The target was a Cullin N-terminal domain-containing protein from Rotaria sp. Silwood1, possibly just one domain of it: MLDIYKEYFEAPFVQDSAKFYQREATTFINENPINEYLRWVAQCLVDEENRIKSYLHPSTLEPILKILDNVLIRDNLDRILDEAEFLFNNSRNQGEHVSIIHSPIIALRIRFCALMPKQINVARSVL

The starting binder was this nanobody, numbered sequentially along its chain: QVQLQESGGGLVQPGGSLRLSCAASGTDLSSGRNGWYRQAPGKERELVASILKNGRTQYAESVEGRFTISRDNVKNTLYLQMNSLKPEDTAMYYCRDFNENSWGQGTQVTVSS

The predicted pose of the binder on its target:
Amino acid sequence: MLDIYKEYFEAPFVQDSAKFYQREATTFINENPINEYLRWVAQCLVDEENRIKSYLHPSTLEPILKILDNVLIRDNLDRILDEAEFLFNNSRNQGEHVSIIHSPIIALRIRFCALMPKQINVARSVL
Amino acid sequence: QVQLQESGGGLVQPGGSLRLSCAASGTDLSSGRNGWYRQAPGKERELVASILKNGRTQYAESVEGRFTISRDNVKNTLYLQMNSLKPEDTAMYYCRDFNENSWGQGTQVTVSS
């Protein structure tokens, strides 16, 4: 039964999720400051973990989290890092913007994405 | 094909002004975020200014108040107005279209007496 779930539900669901997040990320990052984008990314991570925990088989968590890391963080990493420097160096906004940069969860995921290259094999096996 | 062509660089005295232009073809600059970067000799390339799809702008602290990024949607051209130039502003300046991840060839700005 797990093989049927993975082939007929999980694989298409992960593929559809990747397309959805790619469109949403492109729109959001083009229209909003990077601190708002990172806040949105943090919320997406929480929401997807909660959705999978509540409604889906636990096997779906890892491929979805990899999609979020790749699409929302890794694919935009240079922009995130470049514009995060504006937040640290802009005295007008330092208190408000610094709080999102100091989020341990987002900082850890940004560091993980910087140290671990994109893993194409996982995406290919799902697709 | 996306092509970005910078112009407007040159030699200028401290306190002077220059306006850089970046003419785009093969992409619509108004559809996304655009930016100006600079690279001084021996240094890493740095983001100097960006403009969002909705026109909101952001600047590096070192240039805020002196530089202004703008976009002309009719001419499909990105601009950087640089005022009160300092020797520290000497660098090769590049425009970038983030949606296509495209870069121009660069234009040299030299500030010296």
């Amino acid at each position: 039964m797990l093989d049927i779930y993975k082939e007929y539900f999980e694989a298409p669901f992960v593929q559809d999720s990747a397309k959805f997040y790619q469109r949403e990320a492109t729109t959001f990052i083009n229209e909003n400051p990077i601190n708002e984008y990172l806040r949105w990314v943090a919320q997406c991570l929480v929401d997807e973990e909660n959705r999978i925990k509540s409604y889906l088989h636990p096997s779906t968590l890892e491929p979805i989290l990899k999609i979020l890391d790749n699409v929302l963080i890794r694919d935009n990493l240079d922009r995130i890092l470049d514009e995060a420097e504006f937040l640290f160096n802009n005295s007008r906004n330092q208190g408000e913007h610094v709080s999102i940069i100091h989020s341990p969860i987002i900082a850890l995921r940004i560091r993980f994405c910087a140290l671990m290259p994109k893993q194409i094999n996982v995406a290919r096996s799902v697709l | 094909q996306v092509q970005l062509q910078e112009s407007g660089g040159g030699l200028v005295q401290p306190g002077g002004s220059l306006r850089l232009s970046c003419a785009a073809s093969g992409t619509d600059l108004s559809s996304g975020r655009n930016g100006w970067y600079r690279q001084a000799p021996g240094k890493e390339r740095e983001l100097v200014a960006s403009i969002l799809k909705n026109g909101r702008t952001q600047y590096a602290e070192s240039v805020e108040g002196r530089f202004t990024i703008s976009r002309d949607n009719v001419k499909n051209t990105l601009y950087l107005q640089m005022n009160s130039l300092k020797p520290e502003d000497t660098a090769m300046y590049y425009c970038r279209d983030f949606n296509e991840n495209s870069w121009g060839q660069g234009t040299q700005v030299t500030v010296s007496s």

The site had two parts. One ran from the target's I29 to E36, with a short loop at N32 and P33. The other was largely helical, with charged R79, D82 and E83 beside hydrophobic F86 and L87. The nanobody's CDR2 met the first, its framework lay against the second, and CDR1 and CDR3 spanned both. Every structure and outcome here was computed, so take each as likely but unverified.

We began in CDR3 with F98I, and the binder ended up with weaker predicted binding than the starting design. Phenylalanine had rested against the target's R79, hydrogen-bonding to it through the backbone. The mutant could not be placed reliably, perhaps because this arrangement relied on the ring's broad face.

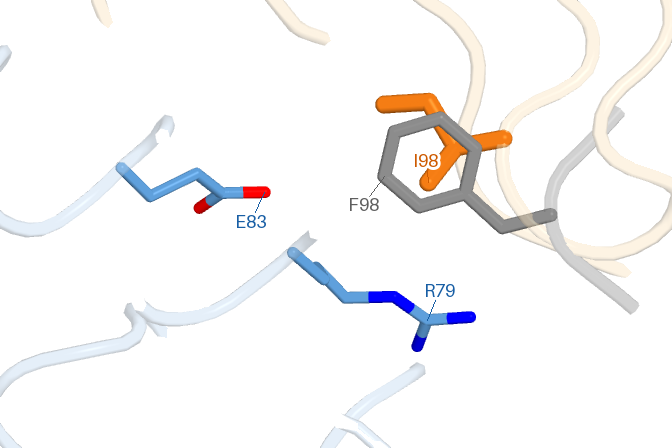
F98I near the target's R79 and E83, with the old side chain gray, the new one orange and target residues blue. In every panel, a dashed line is a polar contact in that particular model; the text goes by what most predictions agree on, which may be fewer bonds.

The interaction made by R33K, in CDR1, gained predicted strength. Like arginine, lysine hydrogen-bonded to the backbone of the target's I29 and N32 and formed a salt bridge with E83. It lost a backbone bond to N30 and came near the positive R79, but also nestled against E83, which may have compensated. This became the current lead.

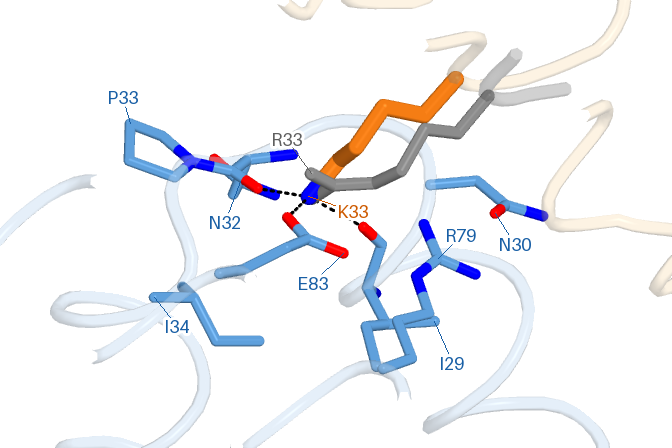
R33K with the target's I29, N32, R79 and E83.

Given R56W, in CDR2, predicted binding dropped. Arginine had only grazed the target's P33. Aromatic rings often stack well on proline, but this mutant had no dependable placement, and so light a contact hardly explained why.

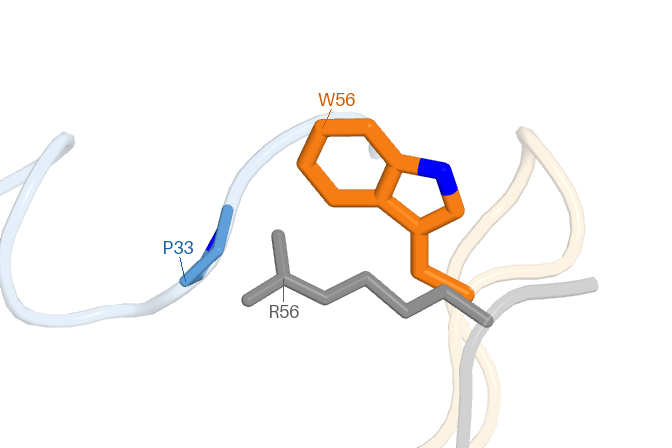
R56W beside the target's P33.

As for R56Y, the binder was also predicted to bind worse, again with an uncertain position. With both rings faring poorly, this spot near the target's P33 may have preferred a flexible, charged side chain.

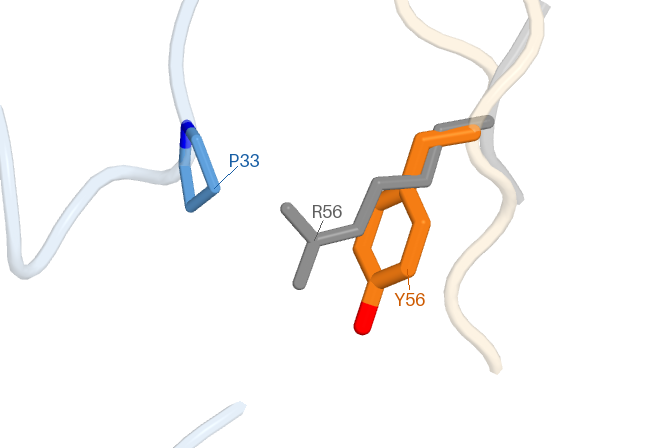
R56Y beside the target's P33.

The K33I mutant lost a great deal of predicted strength against the current lead. Isoleucine could reproduce neither lysine's bonds to the target's backbone nor its salt bridge with E83, and its branched shape may have fitted badly. No trustworthy complex emerged to separate these possibilities.

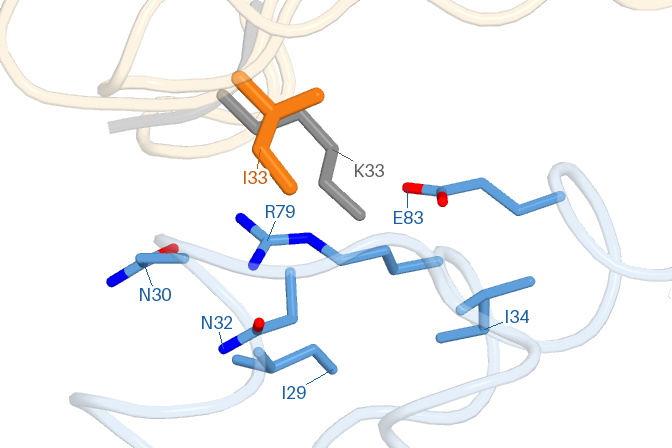
K33I with the target's I29, N32, R79 and E83.

With F98E, predicted binding fell sharply, and the binder found no convincing position. The current lead's ring lay against the target's R79 and E83. Glutamate might have paired with the arginine, but repulsion from E83 and the loss of hydrophobic surface plausibly mattered more.

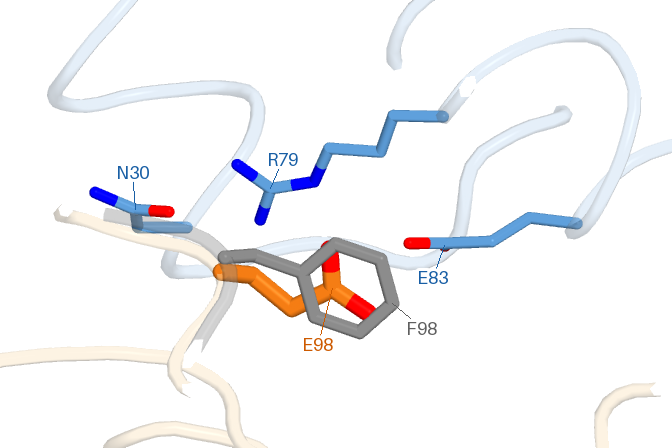
F98E near the target's N30, R79 and E83.

As for L52F, in CDR2, the binder ended up binding better in the prediction. Leucine had touched the target's N32 and P33, while phenylalanine extended across N30 and E31 too, suggesting that a flat ring suited this stretch. The binder's K53 regained a backbone bond to N30, although K33 traded its bonds to I29 and N32 for one to N30. The replacement was carried forward.

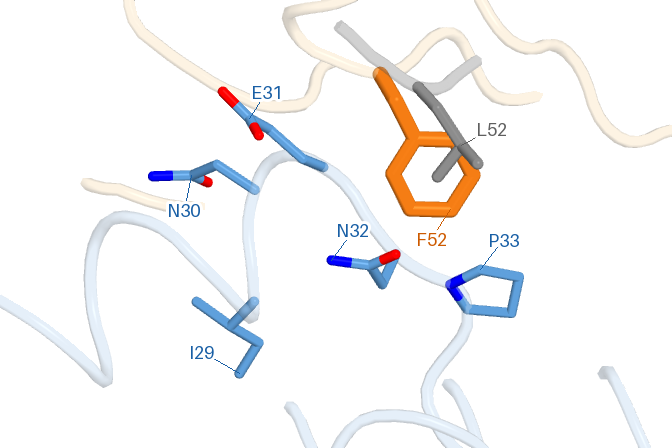
L52F against the target's I29 to P33.

The mutant combining Q58M in CDR2 with F98I in CDR3 gained predicted strength over the current lead. The binder shifted: glutamine had contacted the target's F86, whereas methionine met its P33, and isoleucine kept the contact with E83 but left R79. F98I alone had hurt an earlier design, but neither replacement was tested singly in this one, so neither could take the credit. Both were kept.

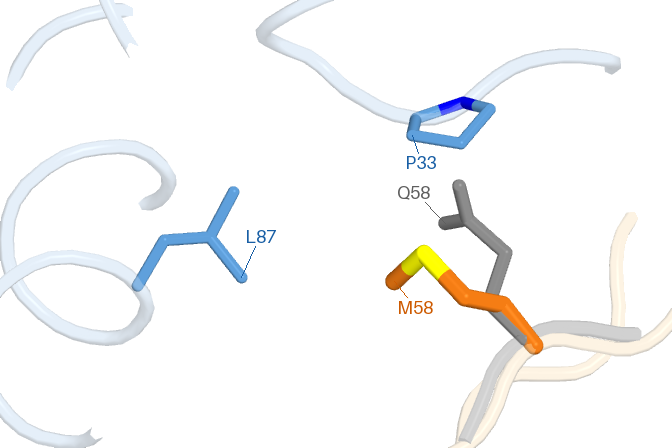
Q58M near the target's P33 and L87, with the old binder overlaid on the new pose.

Given M58F, predicted binding stayed about level. Phenylalanine touched the target's L87 as well as P33, yet the extra contact brought no clear benefit. Either hydrophobic side chain seemed acceptable, and methionine stayed.

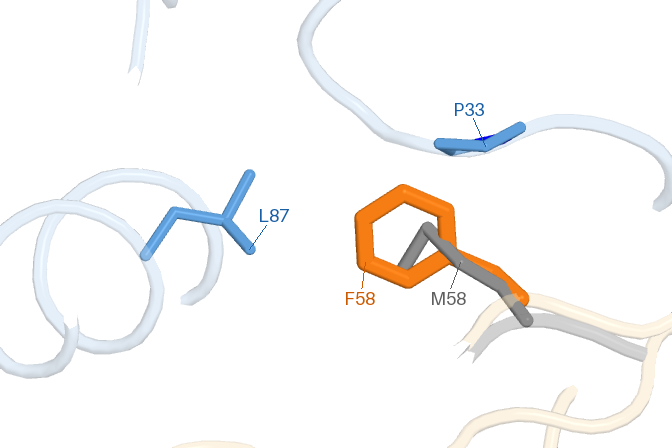
M58F with the target's P33 and L87.

As for the reversion F52L, the binder was predicted to bind far worse, with no reliable placement. The ring had covered the target's E31, N32 and P33. Leucine had served in earlier designs, so the current lead had apparently come to depend on that wider coverage.

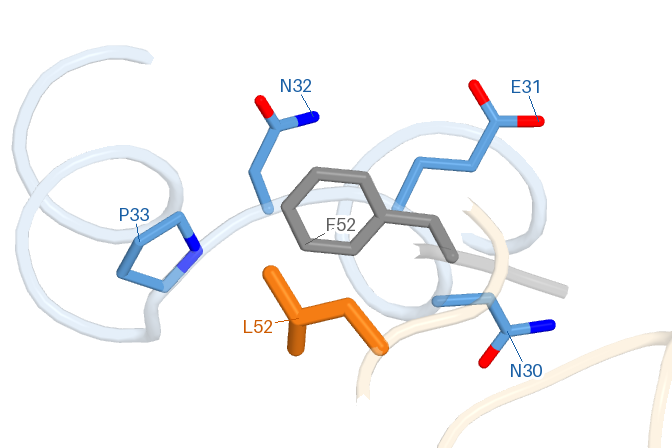
F52L against the target's N30 to P33.

The interaction made by N54I, also in CDR2, weakened greatly in the model, and its geometry was unresolved. Asparagine had leaned on the target's E31. Isoleucine offered that acid no polar partner and may also have strained the CDR2 turn.

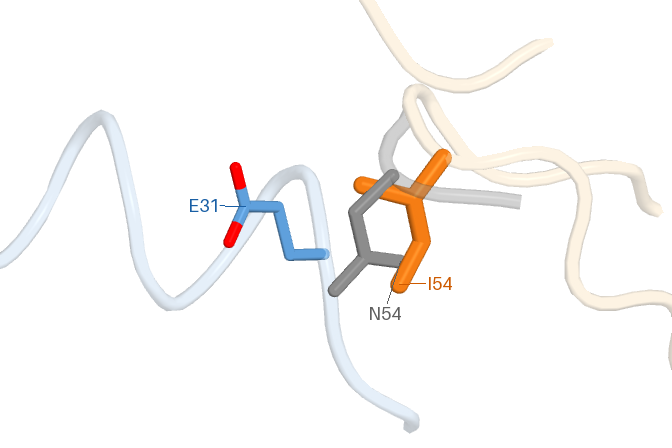
N54I beside the target's E31.

With R96D, in CDR3, predicted binding dropped steeply. Arginine had formed a salt bridge with the target's D82. Aspartate paired with R79 instead, the binder moved, and its K33 lost contacts with the target's N32 and E83. The new charge pair was apparently a poor substitute.

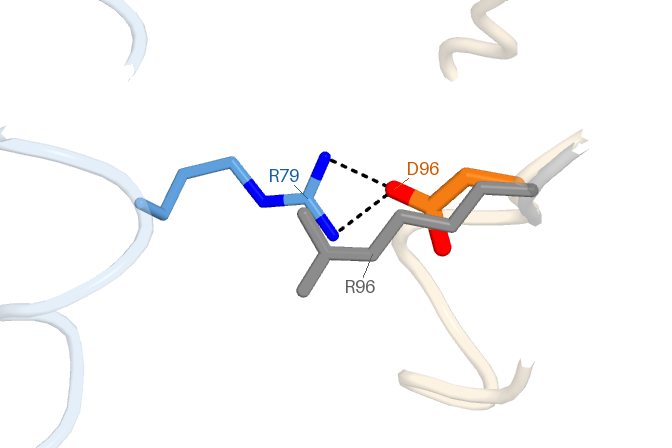
R96D with the target's R79, the old binder overlaid on the new pose.

As for K33D, the binder ended up weaker in the prediction. Lysine's links to the target's I29, N32 and E83 vanished, and the nanobody docked differently, with aspartate forming a salt bridge to the target's R51 and a hydrogen bond to its Y55. A negative charge was probably unwelcome near E83.

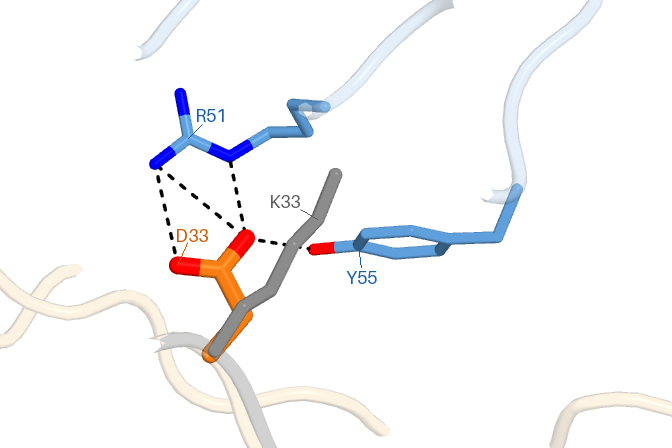
K33D with the target's R51 and Y55, the old binder overlaid on the new pose.

The R96S mutant lost much of the current lead's predicted strength and could not be positioned with any certainty. Serine removed the salt bridge to the target's D82 without adding a negative charge, which suggested that arginine's own charge and reach mattered.

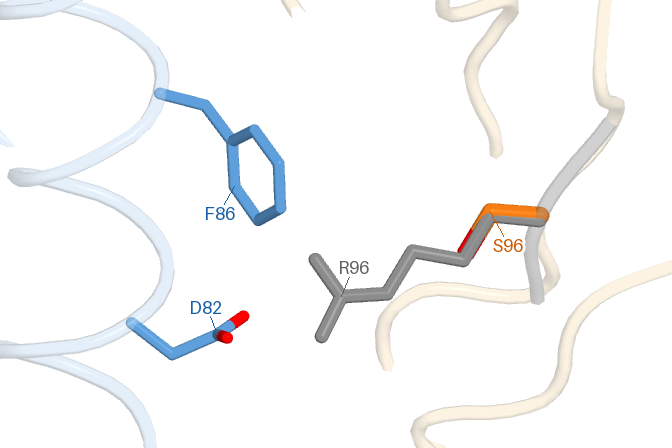
R96S near the target's D82 and F86, the mutant overlaid on the earlier pose.

Given K33P, predicted binding rose. Proline gave up lysine's hydrogen bonds and salt bridge and simply sat against the target's N30. The binder's R96 now paired with the target's E83, and its M58 reached L87. Proline may have steadied CDR1 while removing a positive charge near the target's R79; since isoleucine and aspartate had fared poorly, losing that charge was not explanation enough. This became the current lead.

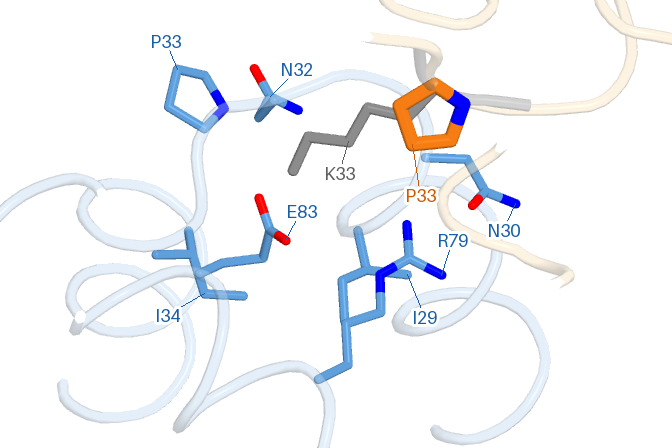
K33P with the target's I29, N30, R79 and E83.

As for F52S, the binder was expected to bind far worse, and no credible complex was found. Phenylalanine had spanned the target's N30 through P33, a surface presumably much too broad for serine to cover.

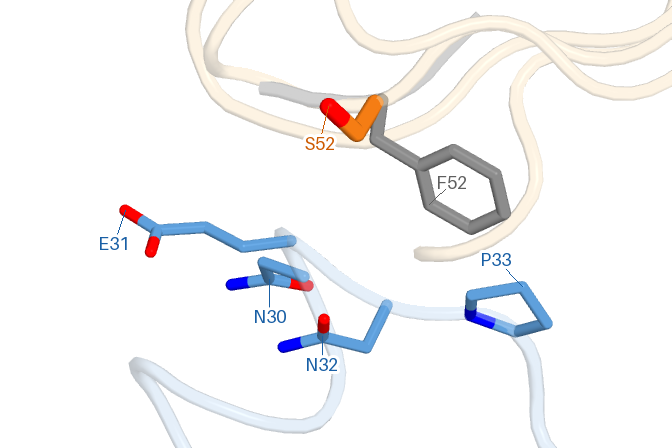
F52S near the target's N30 to P33, the mutant overlaid on the earlier pose.

The interaction made by F52W also lost a great deal of predicted strength. Tryptophan covered the same target residues and even hydrogen-bonded to the backbone of N32. Elsewhere, however, the binder's R96 lost its salt bridge to E83, and its L47 lost a backbone bond to N90. The larger ring may have disturbed the fit along the target's helix.

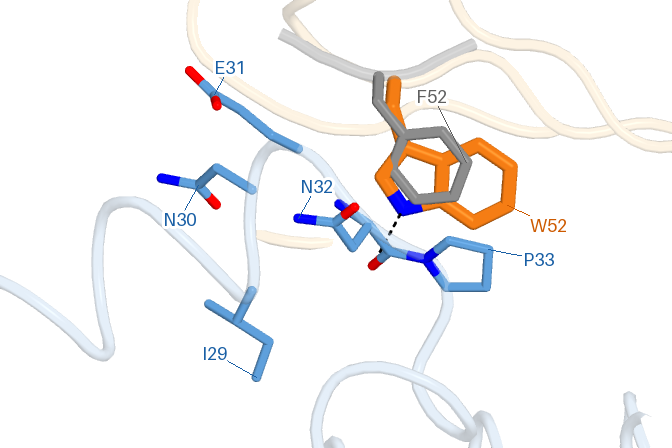
F52W against the target's I29 to P33.

The best design overall therefore carried R33P, L52F, Q58M and F98I. It was predicted to bind far better than the start, with moderate confidence in its interface: QVQLQESGGGLVQPGGSLRLSCAASGTDLSSGPNGWYRQAPGKERELVASIFKNGRTMYAESVEGRFTISRDNVKNTLYLQMNSLKPEDTAMYYCRDINENSWGQGTQVTVSS

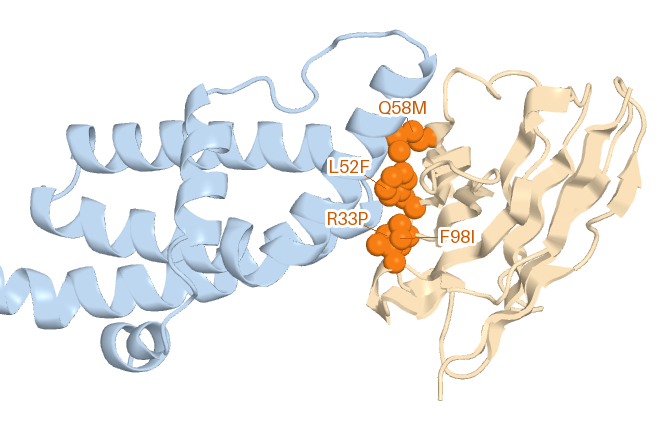
The final complex, with the target pale blue, the binder pale orange and side chains that differ from the start as orange spheres.

So what did this target want? The predictions favored phenylalanine at binder position 52, spread across the target's N30 to P33, over both smaller and larger side chains. They favored arginine at 96, facing the target's D82 and E83. At binder position 33, proline did best, with lysine and arginine workable. Position 58 accepted methionine or phenylalanine near the target's P33 and L87, while 98 suited phenylalanine or, depending on its surroundings, isoleucine.

The predictions also favored keeping the binder's polar N54 and R56, the latter finally forming a salt bridge with the target's E36. Framework residues Y37, L47 and W103 lay against the target's F86, though none was varied. The replacements to avoid were acids at binder positions 33, 96 and 98, serine at 96, isoleucine at 33 or 54, and aromatics at 56. Finally, an added contact was worth little in these models when the rest of the interface paid for it.